# Nanobody designs against a gammaproteobacterial DUF3862 domain-containing protein

Target sequence: MFKKVTLTLCIATLTVLAGCNKLTEDNYSKLKMGMERKEVERIFGSPKECQSAFKATNCSWQEGDATLQVQFVESKVLSYFGNKIK

Starting nanobody, numbered sequentially along the chain: QVQLQESGGGLVQAGGSLRLSCAASGRTFSNLAVGWFRQAPGKEREFVATVFPKIDLIVYADFVKGRFTLSRDNAKNMVYLQMNSLKPEDTAVYYCGAKERLDLRTLFTDAEYWGQGTQVTVSS

A model of the two together, with the target as the first chain:
């Protein structure tokens, strides 16, 4: 009787990606009015979605039930609001 | 309550310059977004330029780029619109408008407080 040994290789890269939450209190505390959009995206990554009209853009980020909304005018932060940020 | 008073309008030949002034009173000026809108006869009012509070950000309508310059003097509660290279198409009543609440949906289409307007007429 030959027993087939199936080597199950768990690639930890998927678990690392799932554990990379950027919606944290430390990151949220870095936001300020006038911050450039590229700096916001450097901190939080690419937004889930953005809506634009004229020179204004509202972008959102989501991780689980945590959300962040940032309002830009000409690529600078005008206002921001986080909900359930950890 | 914010009160706004425009001045500096008038008649100018094409290619000329005018400087519009908006004096604000009644509230802390430094907390307001203050800008200019214009309305030609038979047309809807349109956005010209706005300066935002607390950040060094000025936004112009696309038709204005390179010809008009907006500036703000918080010590004097004044906003100025320097208009250069004026064209007959710039003929309109120019209104100073101010907003305390920065609602993105109305930010460039409306204001909470308005002046009475100043006439700018550009002859060919």

All structures and outcomes below were predicted by a structural model and, although plausible, have not been verified by experiment.

## The CDR2 face

The first design carried Val59Asp in the binder's CDR2, where the valine lay against target Lys55 and Glu74. The modelled interface deteriorated sharply. No reliable pose emerged, perhaps because the carboxylate removed a nonpolar contact and brought negative charge close to Glu74.

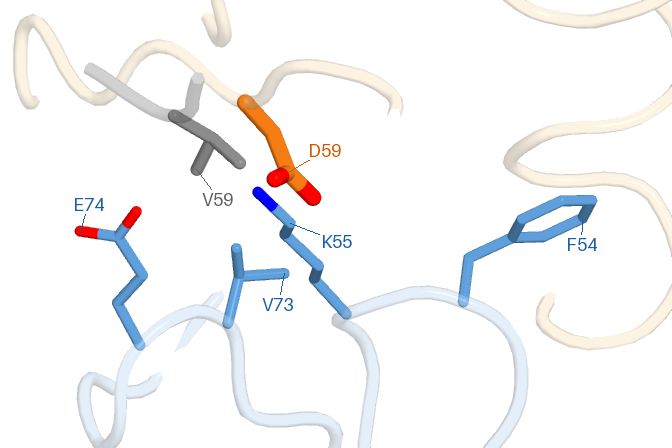
Val59Asp near target Phe54, Lys55, Val73 and Glu74, with the old side chain gray, the new one orange and target residues blue. These views use one predicted model apiece and draw its polar contacts as dashes; the text follows the consensus of the predictions, so the two can differ.

Asp56Val replaced a binder residue that only grazed target Lys76. This design ranked far worse than the start and could not be placed with confidence. So slight a contact does not explain the loss, although the aspartate may have supported the loop's shape.

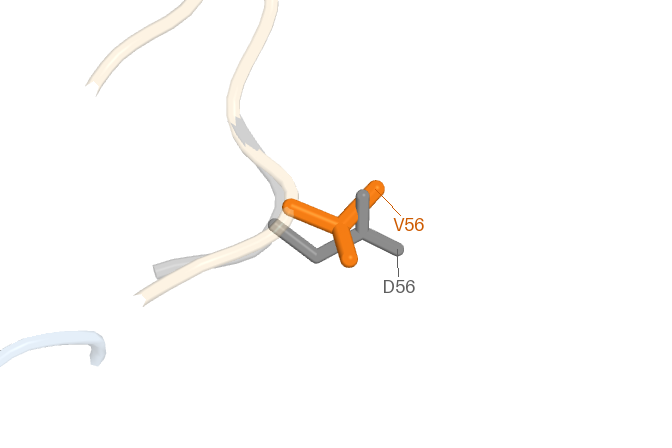
Asp56Val laid onto the earlier pose, with no target residue close enough to be drawn.

Binder Leu57, which rested on target Val73, was enlarged by Leu57Phe. The modelled interaction became weaker. The pose was uncertain, suggesting that a rigid ring fitted this spot less well than leucine.

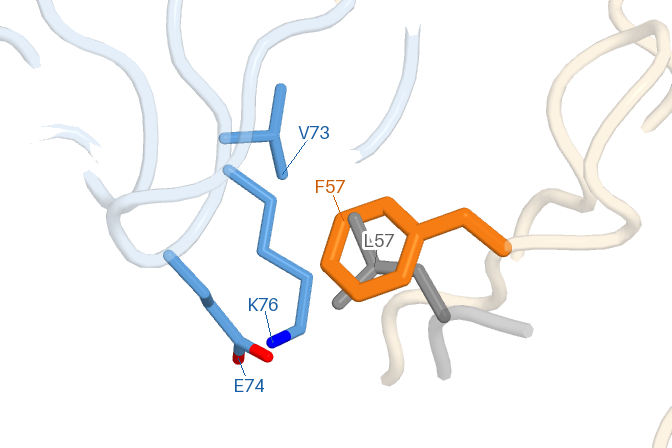
Leu57Phe beside target Val73, Glu74 and Lys76.

Phe52Arg exchanged the binder ring that covered target Val73 and Leu78 for a charged side chain. The design ranked much worse, with no dependable pose. These aliphatic target residues probably offered nothing to offset the cost of burying a charge.

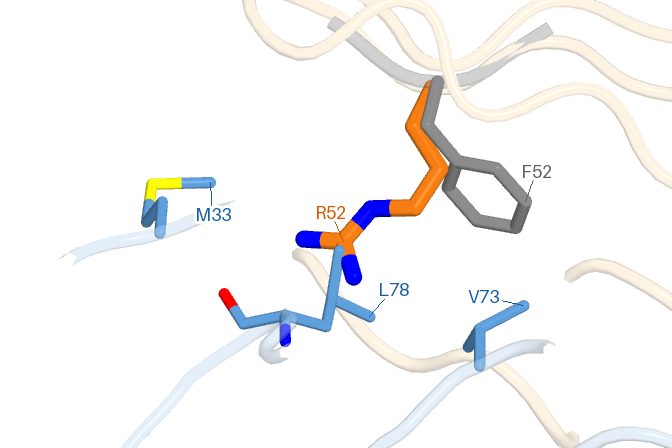
Phe52Arg laid onto the earlier pose, with target Met33, Val73 and Leu78.

Lys54Ser shortened a binder side chain that leaned on target Met33. The modelled interface improved, and this became the working design. The serine only brushed Met33 and Leu78, but neighbouring binder Ile55 gained a contact with Leu78. A smaller residue may have let the loop settle closer to this nonpolar patch.

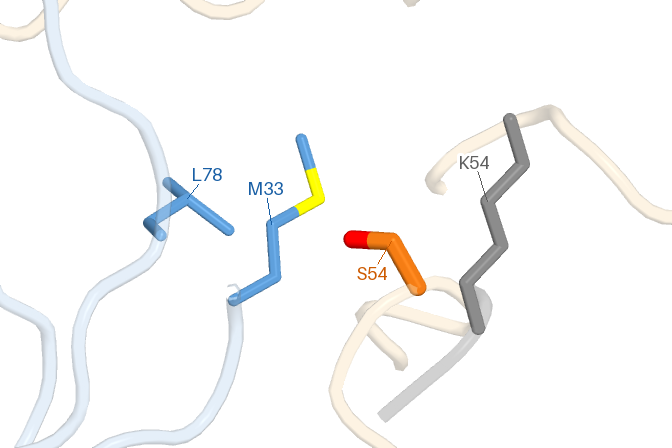
Lys54Ser next to target Met33 and Leu78.

In the Ser54 background, Leu57Arg altered the binder's contact with target Val73. The modelled interaction grew much weaker, and no convincing pose was found. Together with the phenylalanine result, this suggested that the site preferred a nonpolar side chain of moderate size.

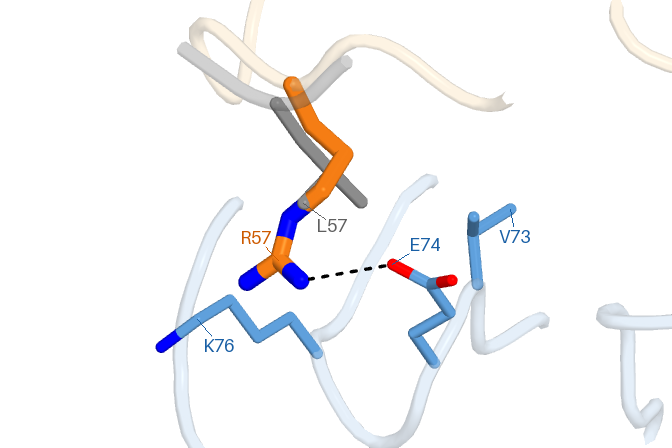
Leu57Arg with target Val73, Glu74 and Lys76.

Phe52Leu put a smaller hydrophobic residue in place of the binder ring over target Val73 and Leu78. It ranked worse than the working design and left the placement in doubt. Since arginine had also fared poorly, the broad, flat surface of phenylalanine probably mattered as well as its hydrophobicity.

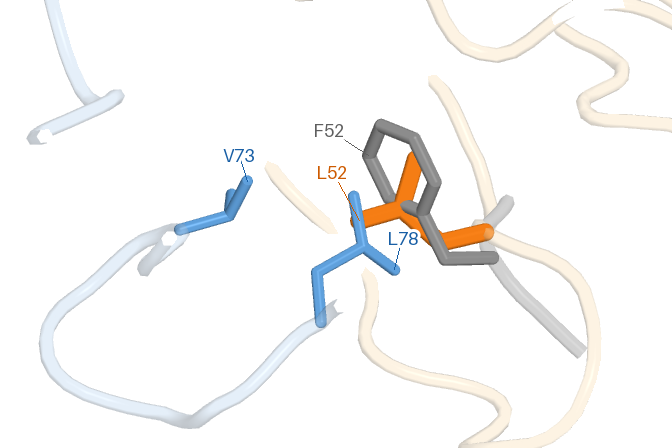
Phe52Leu facing target Val73 and Leu78.

## CDR3 along the target strands

In the binder's CDR3, Leu107His replaced a leucine that touched target Leu78. A large deterioration of the modelled interface followed, without a trustworthy pose. The polar imidazole was probably a poor partner for an aliphatic side chain.

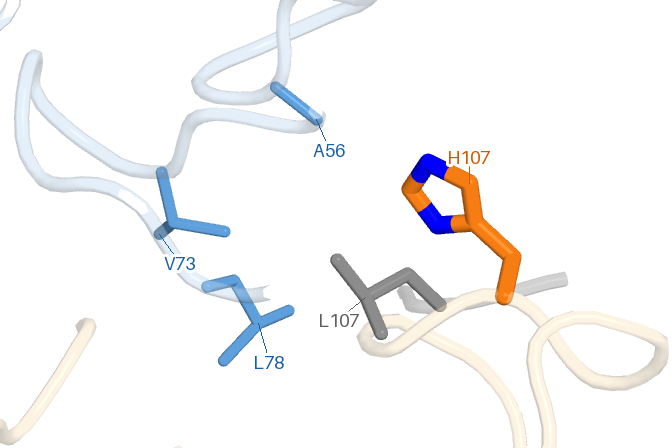
Leu107His laid onto the earlier pose, with target Ala56, Val73 and Leu78.

Binder Leu104 lay across target Ala56, Asn58 and Gln71 before the replacement Leu104Pro. The resulting design ranked far worse and had no well-defined pose. Proline has less reach, restricts the backbone and lacks an amide hydrogen, any of which could have disturbed the fit.

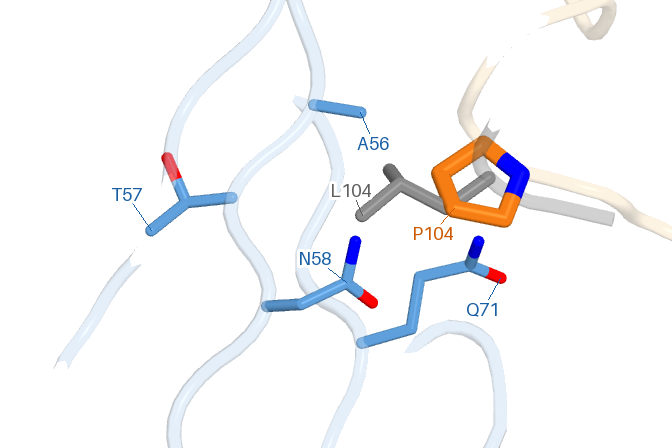
Leu104Pro near target Ala56, Thr57, Asn58 and Gln71.

Leu107Phe placed an aromatic ring at the binder position adjoining target Leu78. The modelled interaction weakened. Phe107 kept no consistent target contact, and the backbone hydrogen bond between binder Tyr60 and target Lys55 disappeared. Both rings tried here had fared worse than leucine, so shape probably counted alongside polarity.

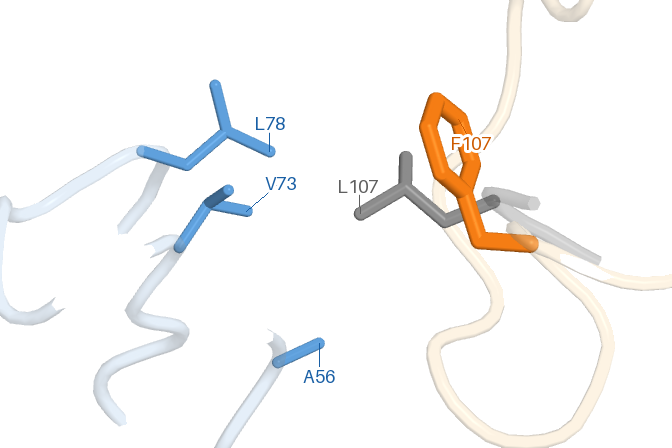
Leu107Phe beside target Ala56, Val73 and Leu78.

Leu102Ile moved the branch point of another binder side chain in contact with target Leu78. This design ranked worse. Isoleucine still reached Leu78, so the contacts did not account for the difference, though branching next to the backbone may have suited the loop less well.

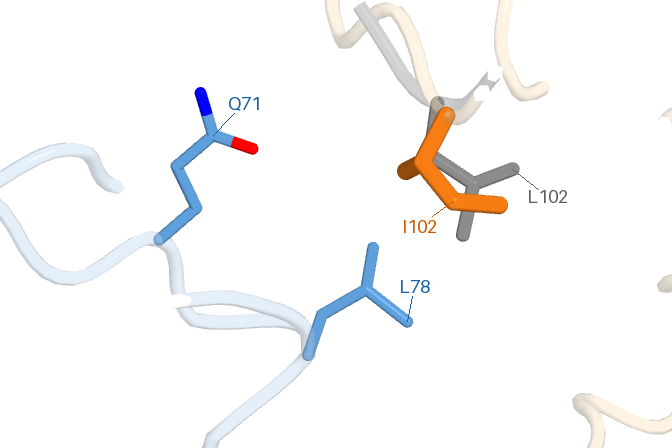
Leu102Ile with target Gln71 and Leu78.

## The CDR2 tip near target Met33

Ser54Asn enlarged the binder residue that lightly touched target Met33 and Leu78. The modelled interface deteriorated. Asparagine made fuller contact with Met33, but binder Ile55 lost its contacts with target Gly34 and Leu78. Like the original lysine, it may have held its neighbour away from Leu78.

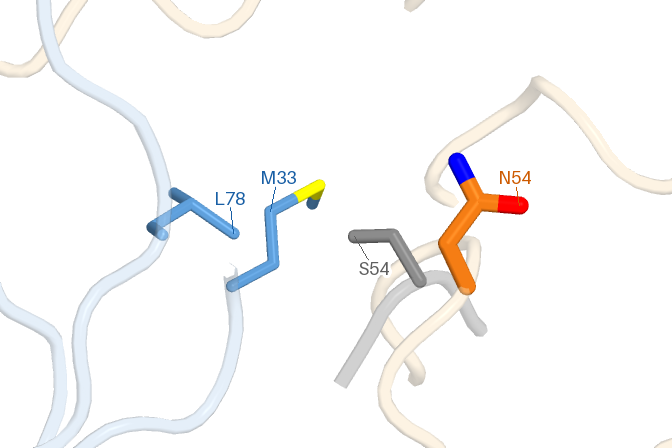
Ser54Asn next to target Met33 and Leu78.

Ile55Thr changed that neighbouring binder residue, which spanned target Met33, Gly34 and Leu78. The modelled interaction was weaker, and the pose became unreliable. Threonine kept the branching but was shorter and more polar, so it probably covered the patch less well.

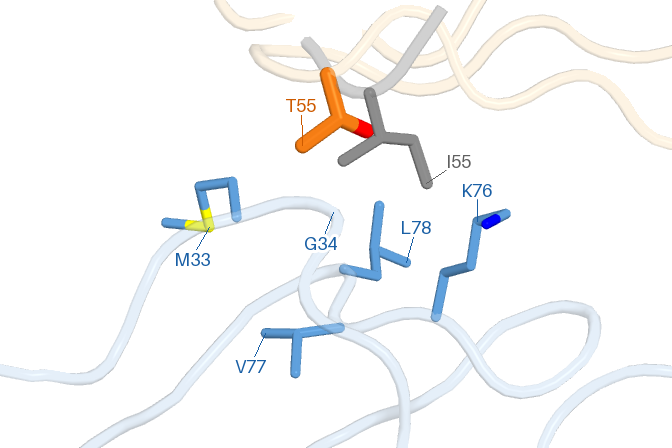
Ile55Thr among target Met33, Gly34, Lys76, Val77 and Leu78.

## CDR3 around target Gln71 and Phe54

With Leu102Pro, proline took the place of the binder leucine resting on target Leu78. The design ranked far below the working design, and the model could not settle on a pose. The ring probably constrained the loop while offering Leu78 less surface.

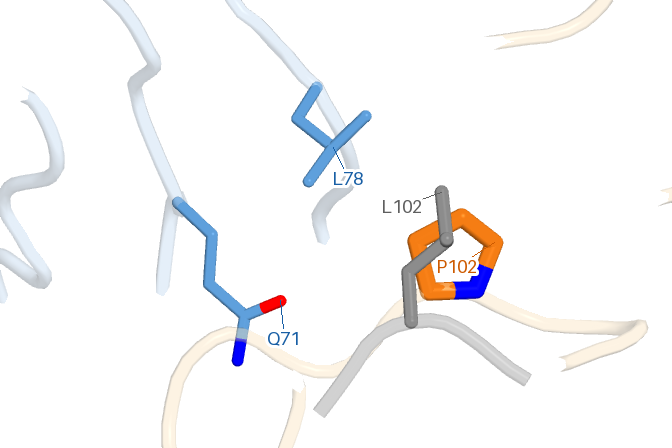
Leu102Pro near target Gln71 and Leu78.

Leu102Phe introduced an aromatic side chain at the same contact with target Leu78. The modelled interaction became stronger, and the replacement joined Ser54 in the working design. Phe102 kept the Leu78 contact and added a backbone hydrogen bond with target Gln71.

Elsewhere, binder Leu104 left Gln71 and gained target Gln51 and Ser52, while binder Val59 reached target Phe54. Binder Ile55 lost Leu78, and binder Tyr60 lost its hydrogen bond to target Lys55. A larger side chain without branching next to the backbone may have seated CDR3 well enough to outweigh these losses.

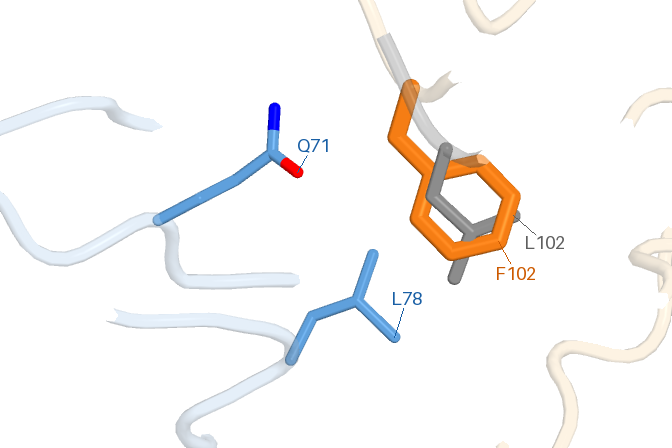
Leu102Phe beside target Gln71 and Leu78.

Leu104Trp enlarged a binder residue that by then touched target Gln51, Ser52, Ala53, Ala56 and Asn58. This design ranked better and became the working design. Tryptophan retained all those partners except Ala56, and it engaged Gln71 through both packing and a backbone hydrogen bond. Binder Leu107 regained target Leu78, whereas binder Leu57 and Val59 lost target Glu74 and Phe54, respectively. The broad indole probably covered these small and polar strand residues more effectively than leucine or proline.

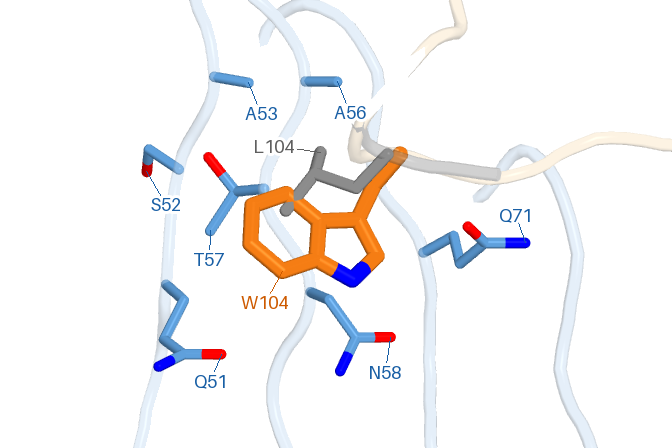
Leu104Trp with target Gln51, Ser52, Ala53, Ala56, Thr57, Asn58 and Gln71.

Phe108Gln substituted an amide for the binder ring nestled against target Phe54, Lys55 and Ala56. The modelled interface deteriorated greatly, leaving no credible pose. Flexible, polar glutamine probably could not reproduce the ring's nonpolar contact with Phe54 and Ala56.

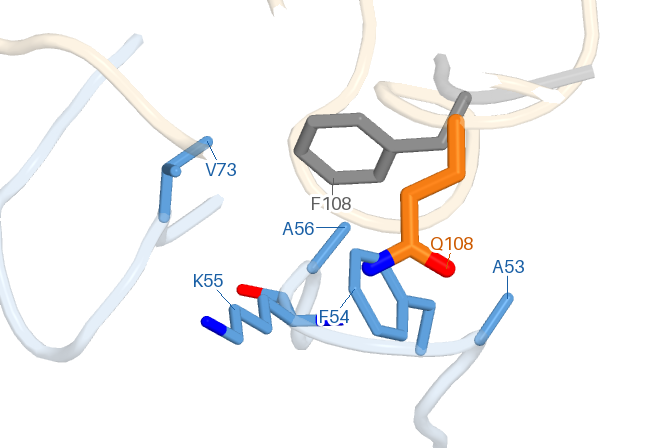
Phe108Gln laid onto the earlier pose, with target Ala53, Phe54, Lys55, Ala56 and Val73.

## The assembled interface

The best design combined Lys54Ser, Leu102Phe and Leu104Trp. It ranked far better than the start, and its interface was predicted with confidence.

Final sequence: QVQLQESGGGLVQAGGSLRLSCAASGRTFSNLAVGWFRQAPGKEREFVATVFPSIDLIVYADFVKGRFTLSRDNAKNMVYLQMNSLKPEDTAVYYCGAKERFDWRTLFTDAEYWGQGTQVTVSS

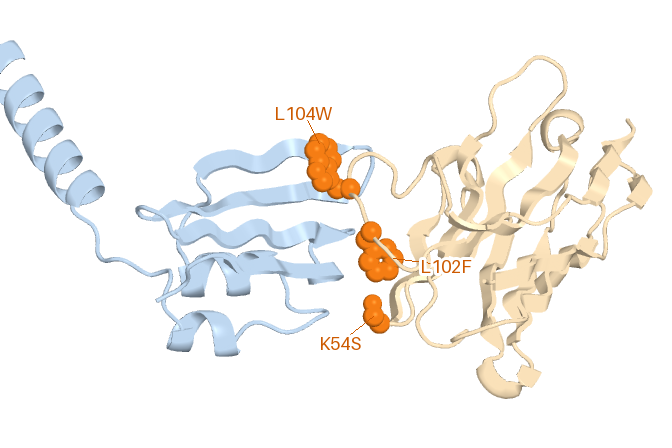
The whole final complex, with the target pale blue, the binder pale orange and side chains that differ from the start as orange spheres.

The predictions favored a largely nonpolar binder surface over target Val73 and Leu78. In CDR2, this meant phenylalanine at 52, leucine at 57 against Val73, and isoleucine at 55 across Met33, Gly34 and Leu78. They also favored a small serine at binder position 54 and the retention of Asp56 and Val59.

In CDR3, the preferred residues were Phe102 and Leu107 against target Leu78, and Trp104 across target Gln51 to Ala53, Asn58 and Gln71. Both Phe102 and Trp104 formed backbone hydrogen bonds with Gln71. Binder Phe108 covered target Phe54 to Ala56, and framework Phe47, which was never varied, also contacted Phe54.

The predictions disfavored the charged or polar residues tried at binder positions 52, 55, 57, 59, 107 and 108, as well as proline at 102 or 104. Hydrophobicity alone was not enough, since leucine at 52 and isoleucine at 102 both ranked worse. Aromatic bulk was favored selectively, improving the modelled interface at 102 and 104 but weakening it at 57 and 107.